Side-chain changes in a minibinder designed against an McjB domain

The target was the microcin J25-processing protein McjB C-terminal domain-containing protein from Alphaproteobacteria.

Target sequence: MMGEAKKRKAQAAAWRSTLSVDEQKVANVAQRLWSIFPAQGACYRTSLFLKYHLSKAHGIDGQAVVGFVNDGTDDLYSSHAWFEFNGSKTDLGLSRPLHPDLQKAGPLLIQGHVVRSGWPWSYHATRPPAGLAAVRNMLAHPETAAHMEAMEELHLTMKATARSDDLIRAYLDNAPDSLTYDVVAQQVG

Starting binder sequence: DRREKFRKLITSLRKTTKNPKVRKFLRYFAYMLEQIADSNNSSLLEEFLDHPDDPVFLFLISFFS

In silico complex, binder last:
């Protein structure tokens, strides 16, 4: 009888055998980034790195999607980013929240495969009607309006950044602990 | 520093409140701080970290209550 670690290894190998050559490169880069870049709460940085690095170093043109996630317990939709290639999602951020004692950690997701289980957050390219209503409610109160406007502006800034290689590179080079693009890319490969 | 002072305040509020709406707000607010920090907008992050005792912050907690 196979042990749990050996069974998980076999399942991962089976999943990887279903990937195209380019999808295997995505999975390799993503898993390496997750292993060497332990920062918590880094959904924008990791997703923008994958978009830029896979394109420039591997000729793989995916998308960094800046959208929303919802935990299914309310109508609050939080800005979030993930990487998409061939219709499959890679999300290295939701599994490592900045405040794990307050936040629900999501799964580690690589090319559609749940590498590590977590809370089943839903992904949304845009806010659904209930989410829009929640935003309008916060905007209707002077005490919350400025806060909500700031968060919407931040979301739009990150979305615009994701659409421009020059803006992505500038973002990646303005990094904490001097972990600029070249430093991280060298270690990832 | 200010991040550690803020984290201690949020942790203290979580320990002292049994109100589920306040706890829900604290979770939502933690996610917002994560987004601000990761967006690399340091001026906005410092603004939010400077306001845990601010009347606006306390109003936001009650708004979710």
């Amino acid at each position: 009888m196979m042990g749990e670690a050996k069974k998980r290894k076999a399942q991962a190998a089976a999943w990887r055998s279903t990937l195209s050559v380019d999808e295997q490169k995505v999975a390799n880069v993503a898993q390496r980034l997750w292993s060497i870049f332990p920062a918590q709460g880094a959904c924008y940085r990791t997703s923008l790195f994958l978009k830029y690095h896979l394109s420039k170093a591997h000729g793989i043109d995916g998308q960094a999607v800046v959208g929303f996630v919802n935990d299914g317990t309310d109508d609050l939709y939080s800005s979030h980013a993930w990487f998409e290639f061939n219709g499959s999602k890679t999300d290295l951020g939701l599994s490592r929240p900045l405040h794990p004692d307050l936040q629900k950690a999501g799964p580690l997701l690589i090319q559609g495969h749940v590498v590590r289980s977590g809370w089943p957050w839903s992904y949304h390219a845009t806010r659904p009607p209930a989410g829009l209503a929640a935003v309008r409610n916060m905007l209707a109160h002077p005490e919350t309006a400025a806060h909500m406007e700031a968060m919407e502006e931040l979301h739009l800034t990150m979305k615009a950044t994701a659409r421009s290689d020059d803006l992505i590179r500038a973002y990646l080079d303005n990094a904490p602990d001097s972990l600029t693009y070249d430093v991280v890319a060298q270690q990832v490969g | 520093d200010r991040r550690e002072k803020f984290r201690k305040l949020i942790t203290s509020l979580r320990k002292t409140t049994k109100n589920p709406k306040v706890r829900k707000f604290l979770r939502y607010f933690a996610y917002m701080l994560e987004q601000i920090a990761d967006s690399n907008n340091s001026s906005l992050l410092e603004e939010f970290l400077d306001h845990p005792d601010d009347p606006v912050f306390l109003f936001l907690i009650s708004f979710f209550s």

All structures and outcomes were computed rather than measured, each effect coming from a comparison of predicted interfaces.

The first design changed the binder's helix 1 with T11I, which on its own appeared neutral for predicted binding. Threonine had only grazed target D101, whereas the more hydrophobic isoleucine packed against target L102. Elsewhere, new contacts were accompanied by the loss of a hydrogen bond from binder N40 to target N174. The starting sequence remained the baseline, the best design so far and the one on which the next was built.

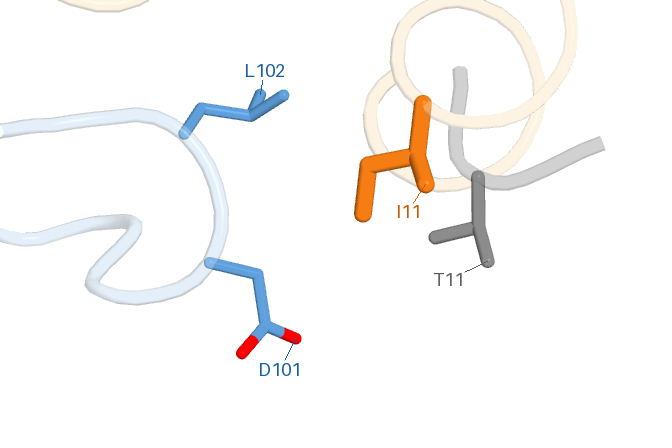
T11I beside target D101 and L102, with the old side chain in gray, the new one in orange and target residues in blue. Each close-up shows one of several predicted models, with close polar atoms joined by dashes; the discussion ignores those that don't recur across predictions.

From what the model indicated, M32A+N40G+D53S+F59L likely diminished binding. In the baseline, binder M32 had packed on target M151, N40 had hydrogen-bonded to target N174, and F59 had rested on target E143 and T144, while D53 had no stable contact. The variant could not be placed reliably. Shrinking or removing contacting side chains may have been responsible, but no single change could be blamed, and the set was dropped.

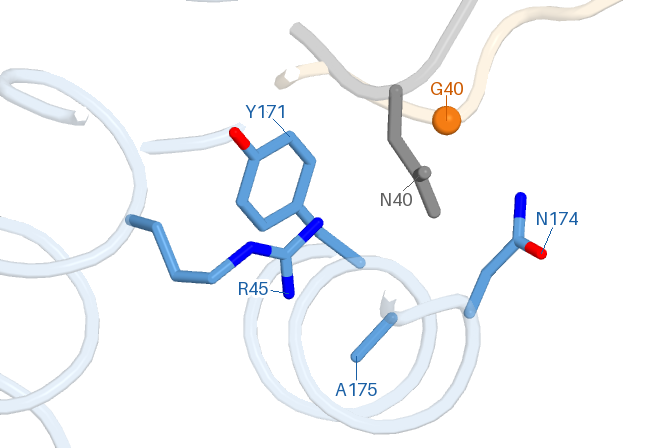
N40G with target R45, Y171, N174 and A175.

According to the structural model, S39A increased binding. Serine, at the end of the binder's helix 2, had touched target L154; alanine packed against target Y44 and M158 as well. A methyl group probably suited these largely nonpolar surroundings better than a hydroxyl, and alanine also favors helices. S39A entered the baseline.

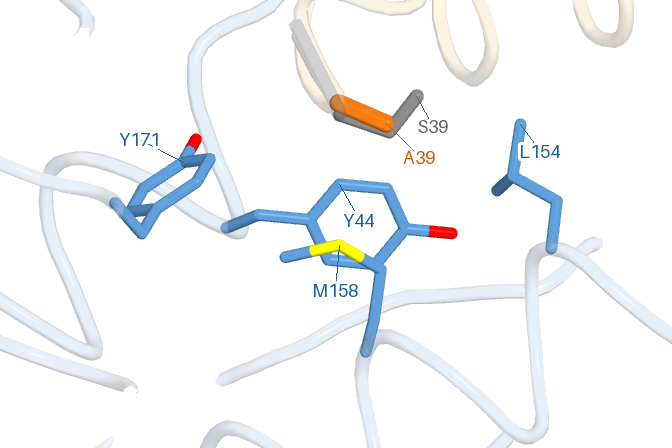
S39A with target Y44, L154, M158 and Y171.

With Y28F, the target was expected to be held about equally tightly. The binder's tyrosine in helix 2 had lain against target L76 and M138, and phenylalanine lay against M138 and M148. The ring thus exchanged one hydrophobic neighbor for another, and the hydroxyl seemed dispensable. The change was not kept.

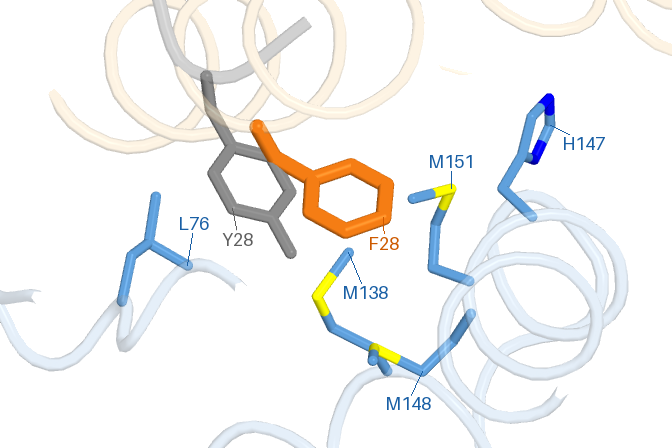
Y28F with target L76, M138, H147, M148 and M151.

E34T was a predicted regression from the baseline. Glutamate, in the binder's helix 2, had hydrogen-bonded to target Q103 and to the backbone of target L98. Threonine still packed on target G41 and L98 but made neither bond, presumably because its hydroxyl could not reach as far. E34 was retained.

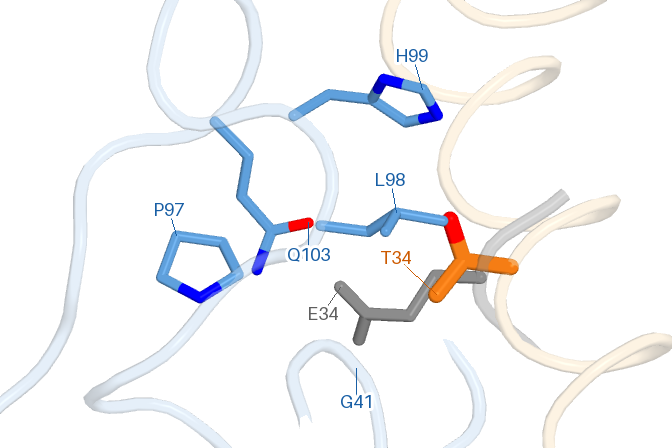
E34T with target G41, P97, L98, H99 and Q103.

The set L26E+R27Q+A39K+F59Q underperformed the baseline by a wide margin in the prediction, and no dependable complex emerged. Binder L26 had only brushed target L102, R27 had hydrogen-bonded to that residue's backbone, and F59 had packed on target H141, E143 and T144. A long, charged lysine in the nonpolar site of A39 was one plausible cause, although its effect was not isolated. The set was discarded.

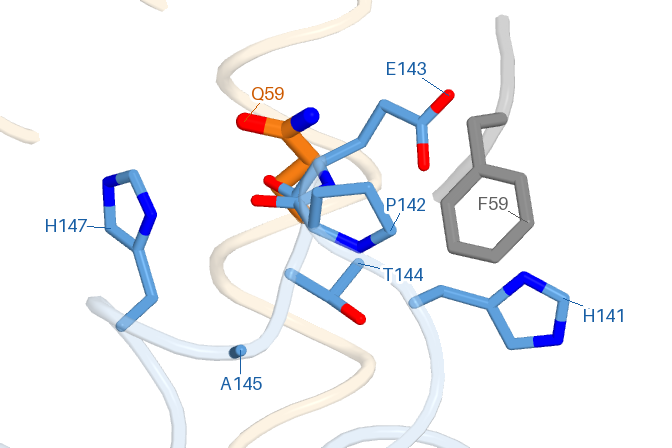
F59Q, with the variant laid onto the earlier design's pose, beside target H141, P142, E143, T144, A145 and H147.

Taken alone, D38E appeared to disfavor binding strongly, the model finding no convincing placement for the binder. Aspartate, near the end of helix 2, had nestled against target G41, A42 and Y44, hydrogen-bonding to the backbone of target C43 and Y44 and to Y171. Backbone amides at the start of a helix, as here, are good partners for a short side chain bearing oxygen. Glutamate kept the charge, so its extra methylene was probably more than the site could accommodate. It was not adopted.

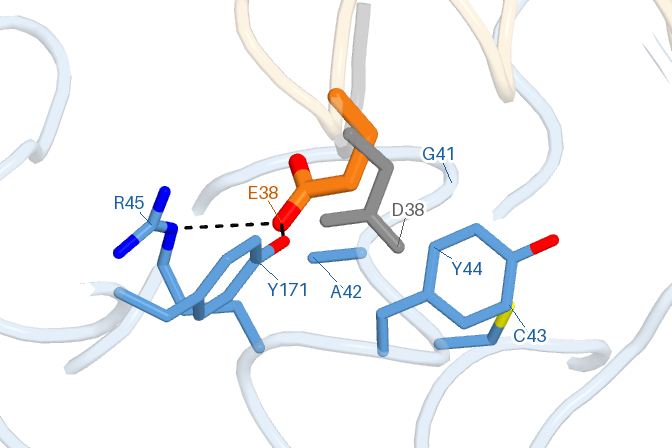
D38E with target G41, A42, C43, Y44, R45 and Y171.

The model suggested that E34A+D38N greatly diminished binding, and it again gave no reliable pose. Alanine could not make the side-chain hydrogen bonds of binder E34 to target L98 and Q103. Asparagine matched D38 in size but replaced an accepting oxygen with a donating amide group, possibly a poor partner for the backbone of target C43 and Y44. The effects could not be separated, and neither change was kept.

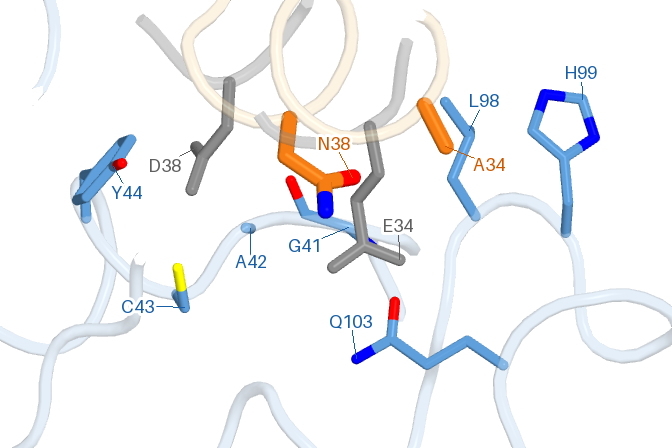
E34A+D38N with target G41, A42, C43, Y44, L98, H99 and Q103.

In the structural model, F59A left binding essentially unaffected. The phenylalanine in the binder's helix 4 had covered target H141, E143 and T144, whereas alanine scarcely reached E143. The ring evidently contributed little, which suggested that the earlier sets containing F59L and F59Q had suffered mainly from their other changes. The baseline stood.

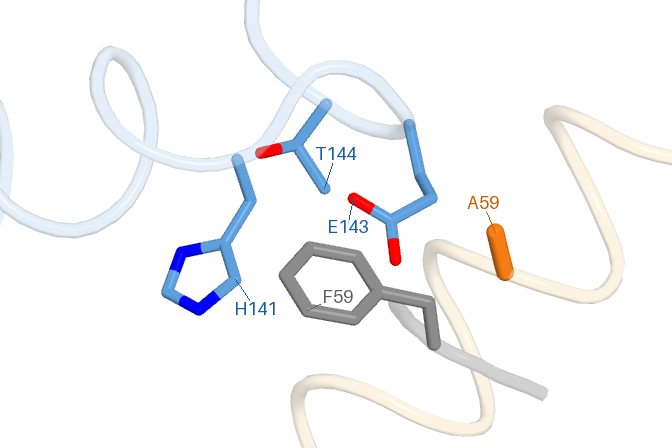
F59A with target H141, E143 and T144.

With R14Y+D38S, the target was predicted to be held more tightly. In helix 1, binder R14 had packed on target L102; tyrosine added target D101, with which binder K15 now formed a salt bridge. Serine at position 38 preserved the hydrogen bonds to the backbone of target C43 and Y44 and gained one to G41, although the side-chain bond to target Y171 was lost. This site therefore seemed to need a compact hydrogen-bonding group more than a negative charge. Neither change could be credited alone, and both joined the baseline.

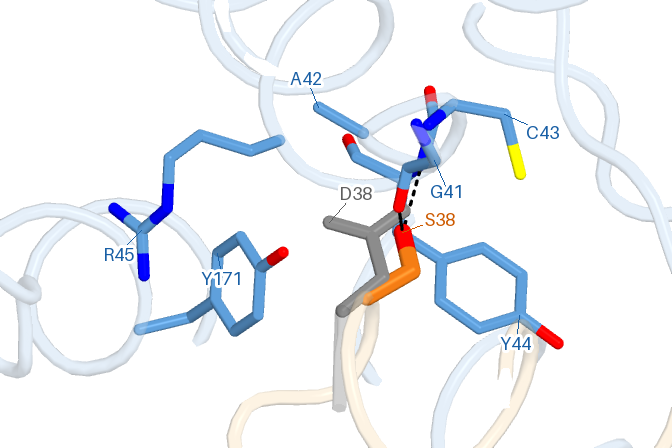
D38S with target G41, A42, C43, Y44, R45 and Y171.

E34Q brought no appreciable change from the baseline in predicted binding. Like the binder's glutamate, glutamine packed on target G41 and L98 and hydrogen-bonded to Q103 and the L98 backbone. Considered alongside E34T, this implied that reach and hydrogen bonding mattered more than charge. Glutamate stayed.

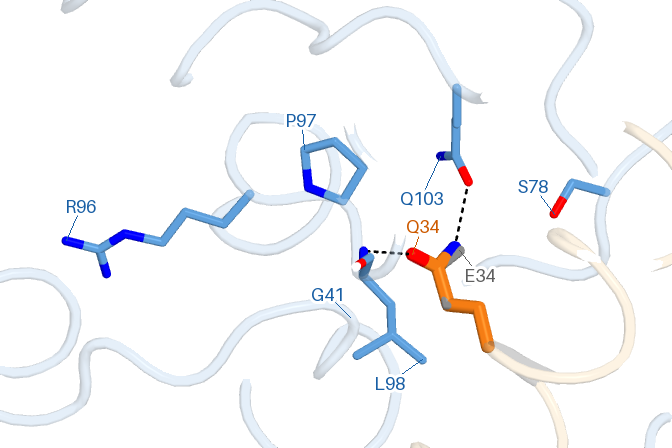
E34Q with target G41, S78, R96, P97, L98 and Q103.

A30R fell far short of the baseline in the prediction and yielded no trustworthy pose. The alanine in the binder's helix 2 had sat close against target H99, L102 and Q103. Arginine probably found no room there and would have pushed the helix away from this target loop. A30 was retained.

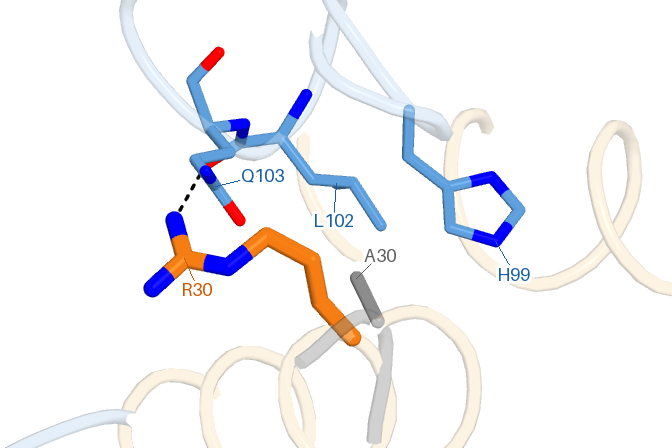
A30R with target H99, L102 and Q103.

By itself, F63Y appeared to make little difference to modelled binding. Phenylalanine in the binder's helix 4 had packed on target N137, M138 and H141, while tyrosine kept only H141 and gained no hydrogen bond to the target. As with F59A, this helix seemed able to shed contacts at little cost. The change was not carried forward.

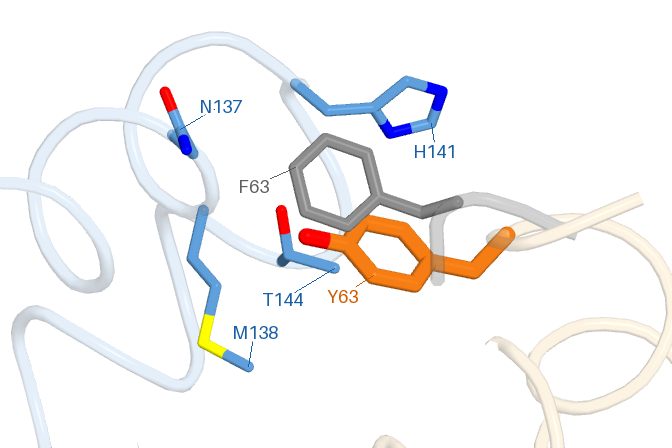
F63Y with target N137, M138, H141 and T144.

Judging from the model, R7K+L33F+E34K+A39V likely weakened binding severely, and the binder had no well-defined position. Binder R7 and L33 had both packed on target H99. Lysine at position 34 could not accept hydrogen bonds as glutamate had, and branched valine may have crowded the space that A39 filled beside target Y44 and L154. The cause remained unresolved, and the set was dropped.

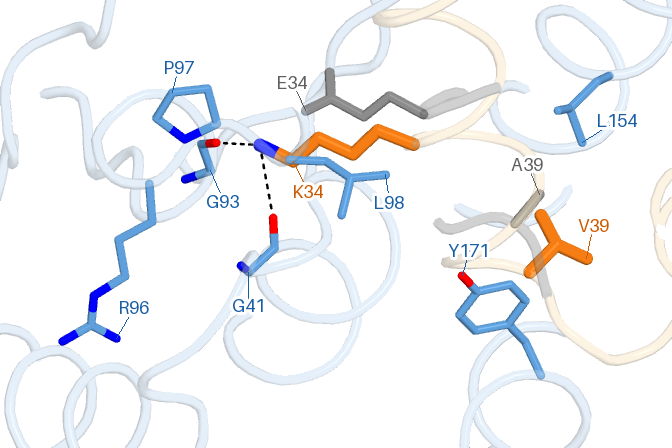
E34K and A39V with target G41, G93, R96, P97, L98, L154 and Y171.

According to the prediction, R7G+K24M+F29M+Y31F increased binding. In the binder's helix 2, methionine at position 24 gave up lysine's salt bridge with target D75 but kept the packing on target D74 and L76 and added M138. F31 occupied the same site as tyrosine, among target L76, S78, Q103 and W121. Glycine at position 7 largely lost arginine's contact with target H99, and position 29 had no stable target contact before or after. Greater hydrophobicity around target L76 may have helped, but no change was tested alone. The whole set passed into the baseline.

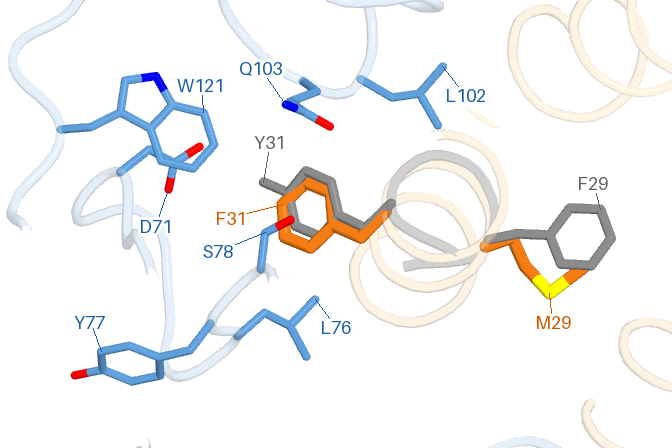
Y31F and F29M with target D71, L76, Y77, S78, L102, Q103 and W121.

When E34Q was introduced into this new baseline, the target was expected to be held about as tightly as before. The binder's glutamate had packed on target P97 and Q103; glutamine packed on G41 and L98 and hydrogen-bonded to Q103. Both bonded to the backbone of target L98, again suggesting that the charge was dispensable. E34 remained.

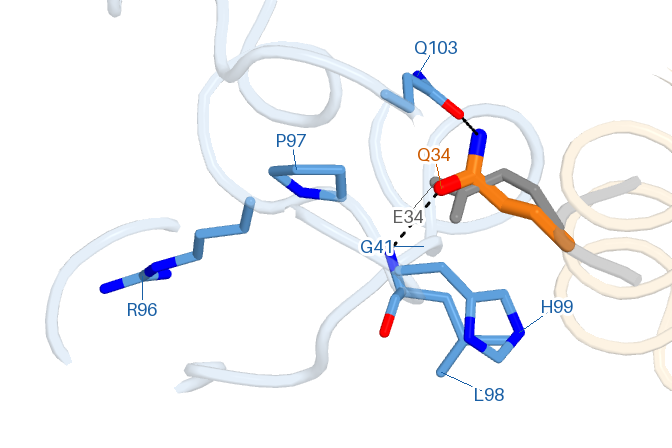
E34Q with target G41, R96, P97, L98, H99 and Q103.

F25P+E34M+A37P+L44Y was a large predicted regression, with no credible complex. Binder F25 had packed on target M138 and L139, whereas A37 and L44 had only skimmed the target. Proline lacks the backbone amide hydrogen that a helix needs, so placing it at positions 25 and 37 could have distorted helix 2. Methionine was also unlikely to replace the bond from E34 to target L98. These explanations could not be distinguished, and the set was discarded.

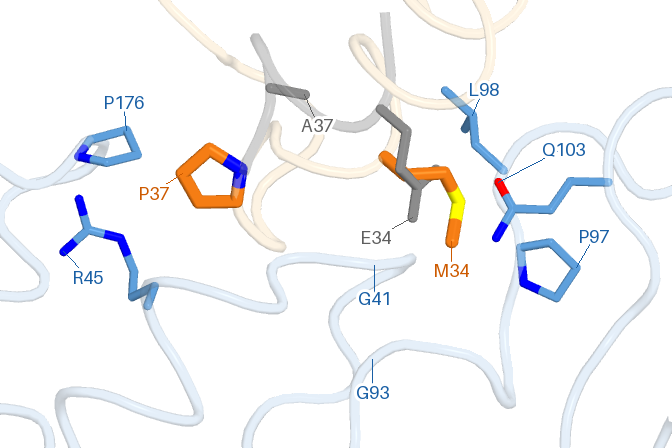
E34M and A37P with target G41, R45, G93, P97, L98, Q103 and P176.

P52F outperformed the baseline in predicted binding. Proline, in the loop after the binder's helix 3, had made no lasting contact with the target. Phenylalanine packed against target H147, as did the neighboring binder H51, and binder L60 gained a contact with target H141. The aromatic ring probably extended the interface over the histidine, although removing proline may also have let the loop adjust. The change was kept.

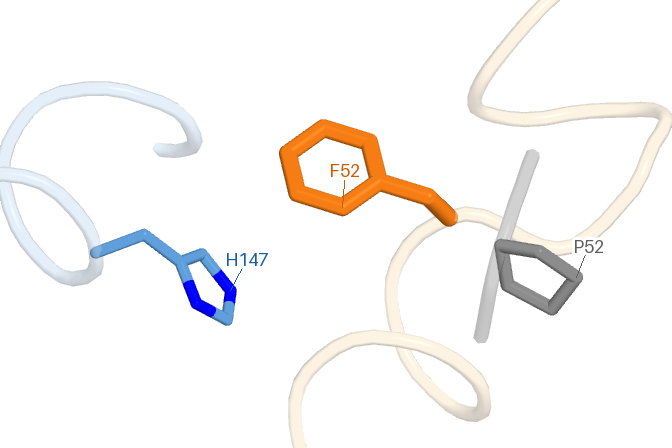
P52F with target H147.

The best design overall thus carried R7G+K24M+F29M+Y31F, R14Y+D38S, S39A and P52F. Its interface was modelled with confidence, and its predicted binding was far better than that of the starting design.

Final binder sequence: DRREKFGKLITSLYKTTKNPKVRMFLRYMAFMLEQIASANNSSLLEEFLDHFDDPVFLFLISFFS

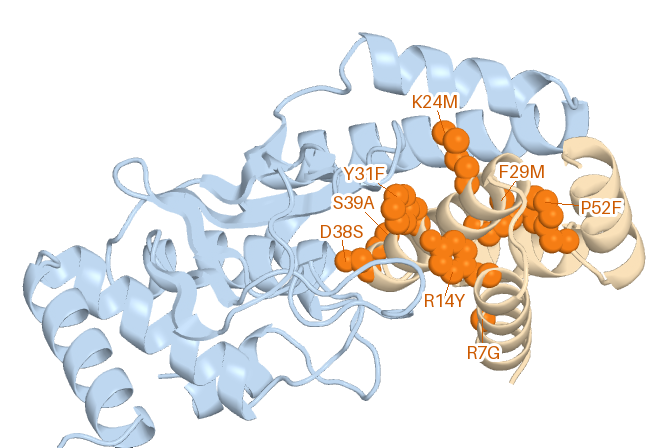
The whole final complex, with the target in pale blue, the binder in pale orange and the side chains that differ from the start as orange spheres.

The predictions favored an interface carried mainly by the binder's helix 2. Position 38 called for a short hydrogen-bonding side chain, serine or aspartate, against the backbone of target C43 and Y44. Position 34 needed the reach and polarity of glutamate or glutamine to bond with the backbone of target L98. Alanine suited both position 39, beside target Y44 and L154, and position 30, against target L102. Aromatic rings at positions 28 and 31 and methionine at 24 covered the region around target L76, while binder R27 formed salt bridges with target D71 and D74, although the need for most of these was not tested singly. Beyond helix 2, the model favored phenylalanine at position 52 against target H147, accommodated tyrosine at 14 against target L102, and was largely indifferent to the single changes at 11, 59 and 63.

The predictions argued against a longer side chain at position 38, a bulky one at 30 and a shorter one at 34. With less certainty, because these came only in combinations, they also disfavored asparagine at 38, larger residues at 39 and prolines within helix 2.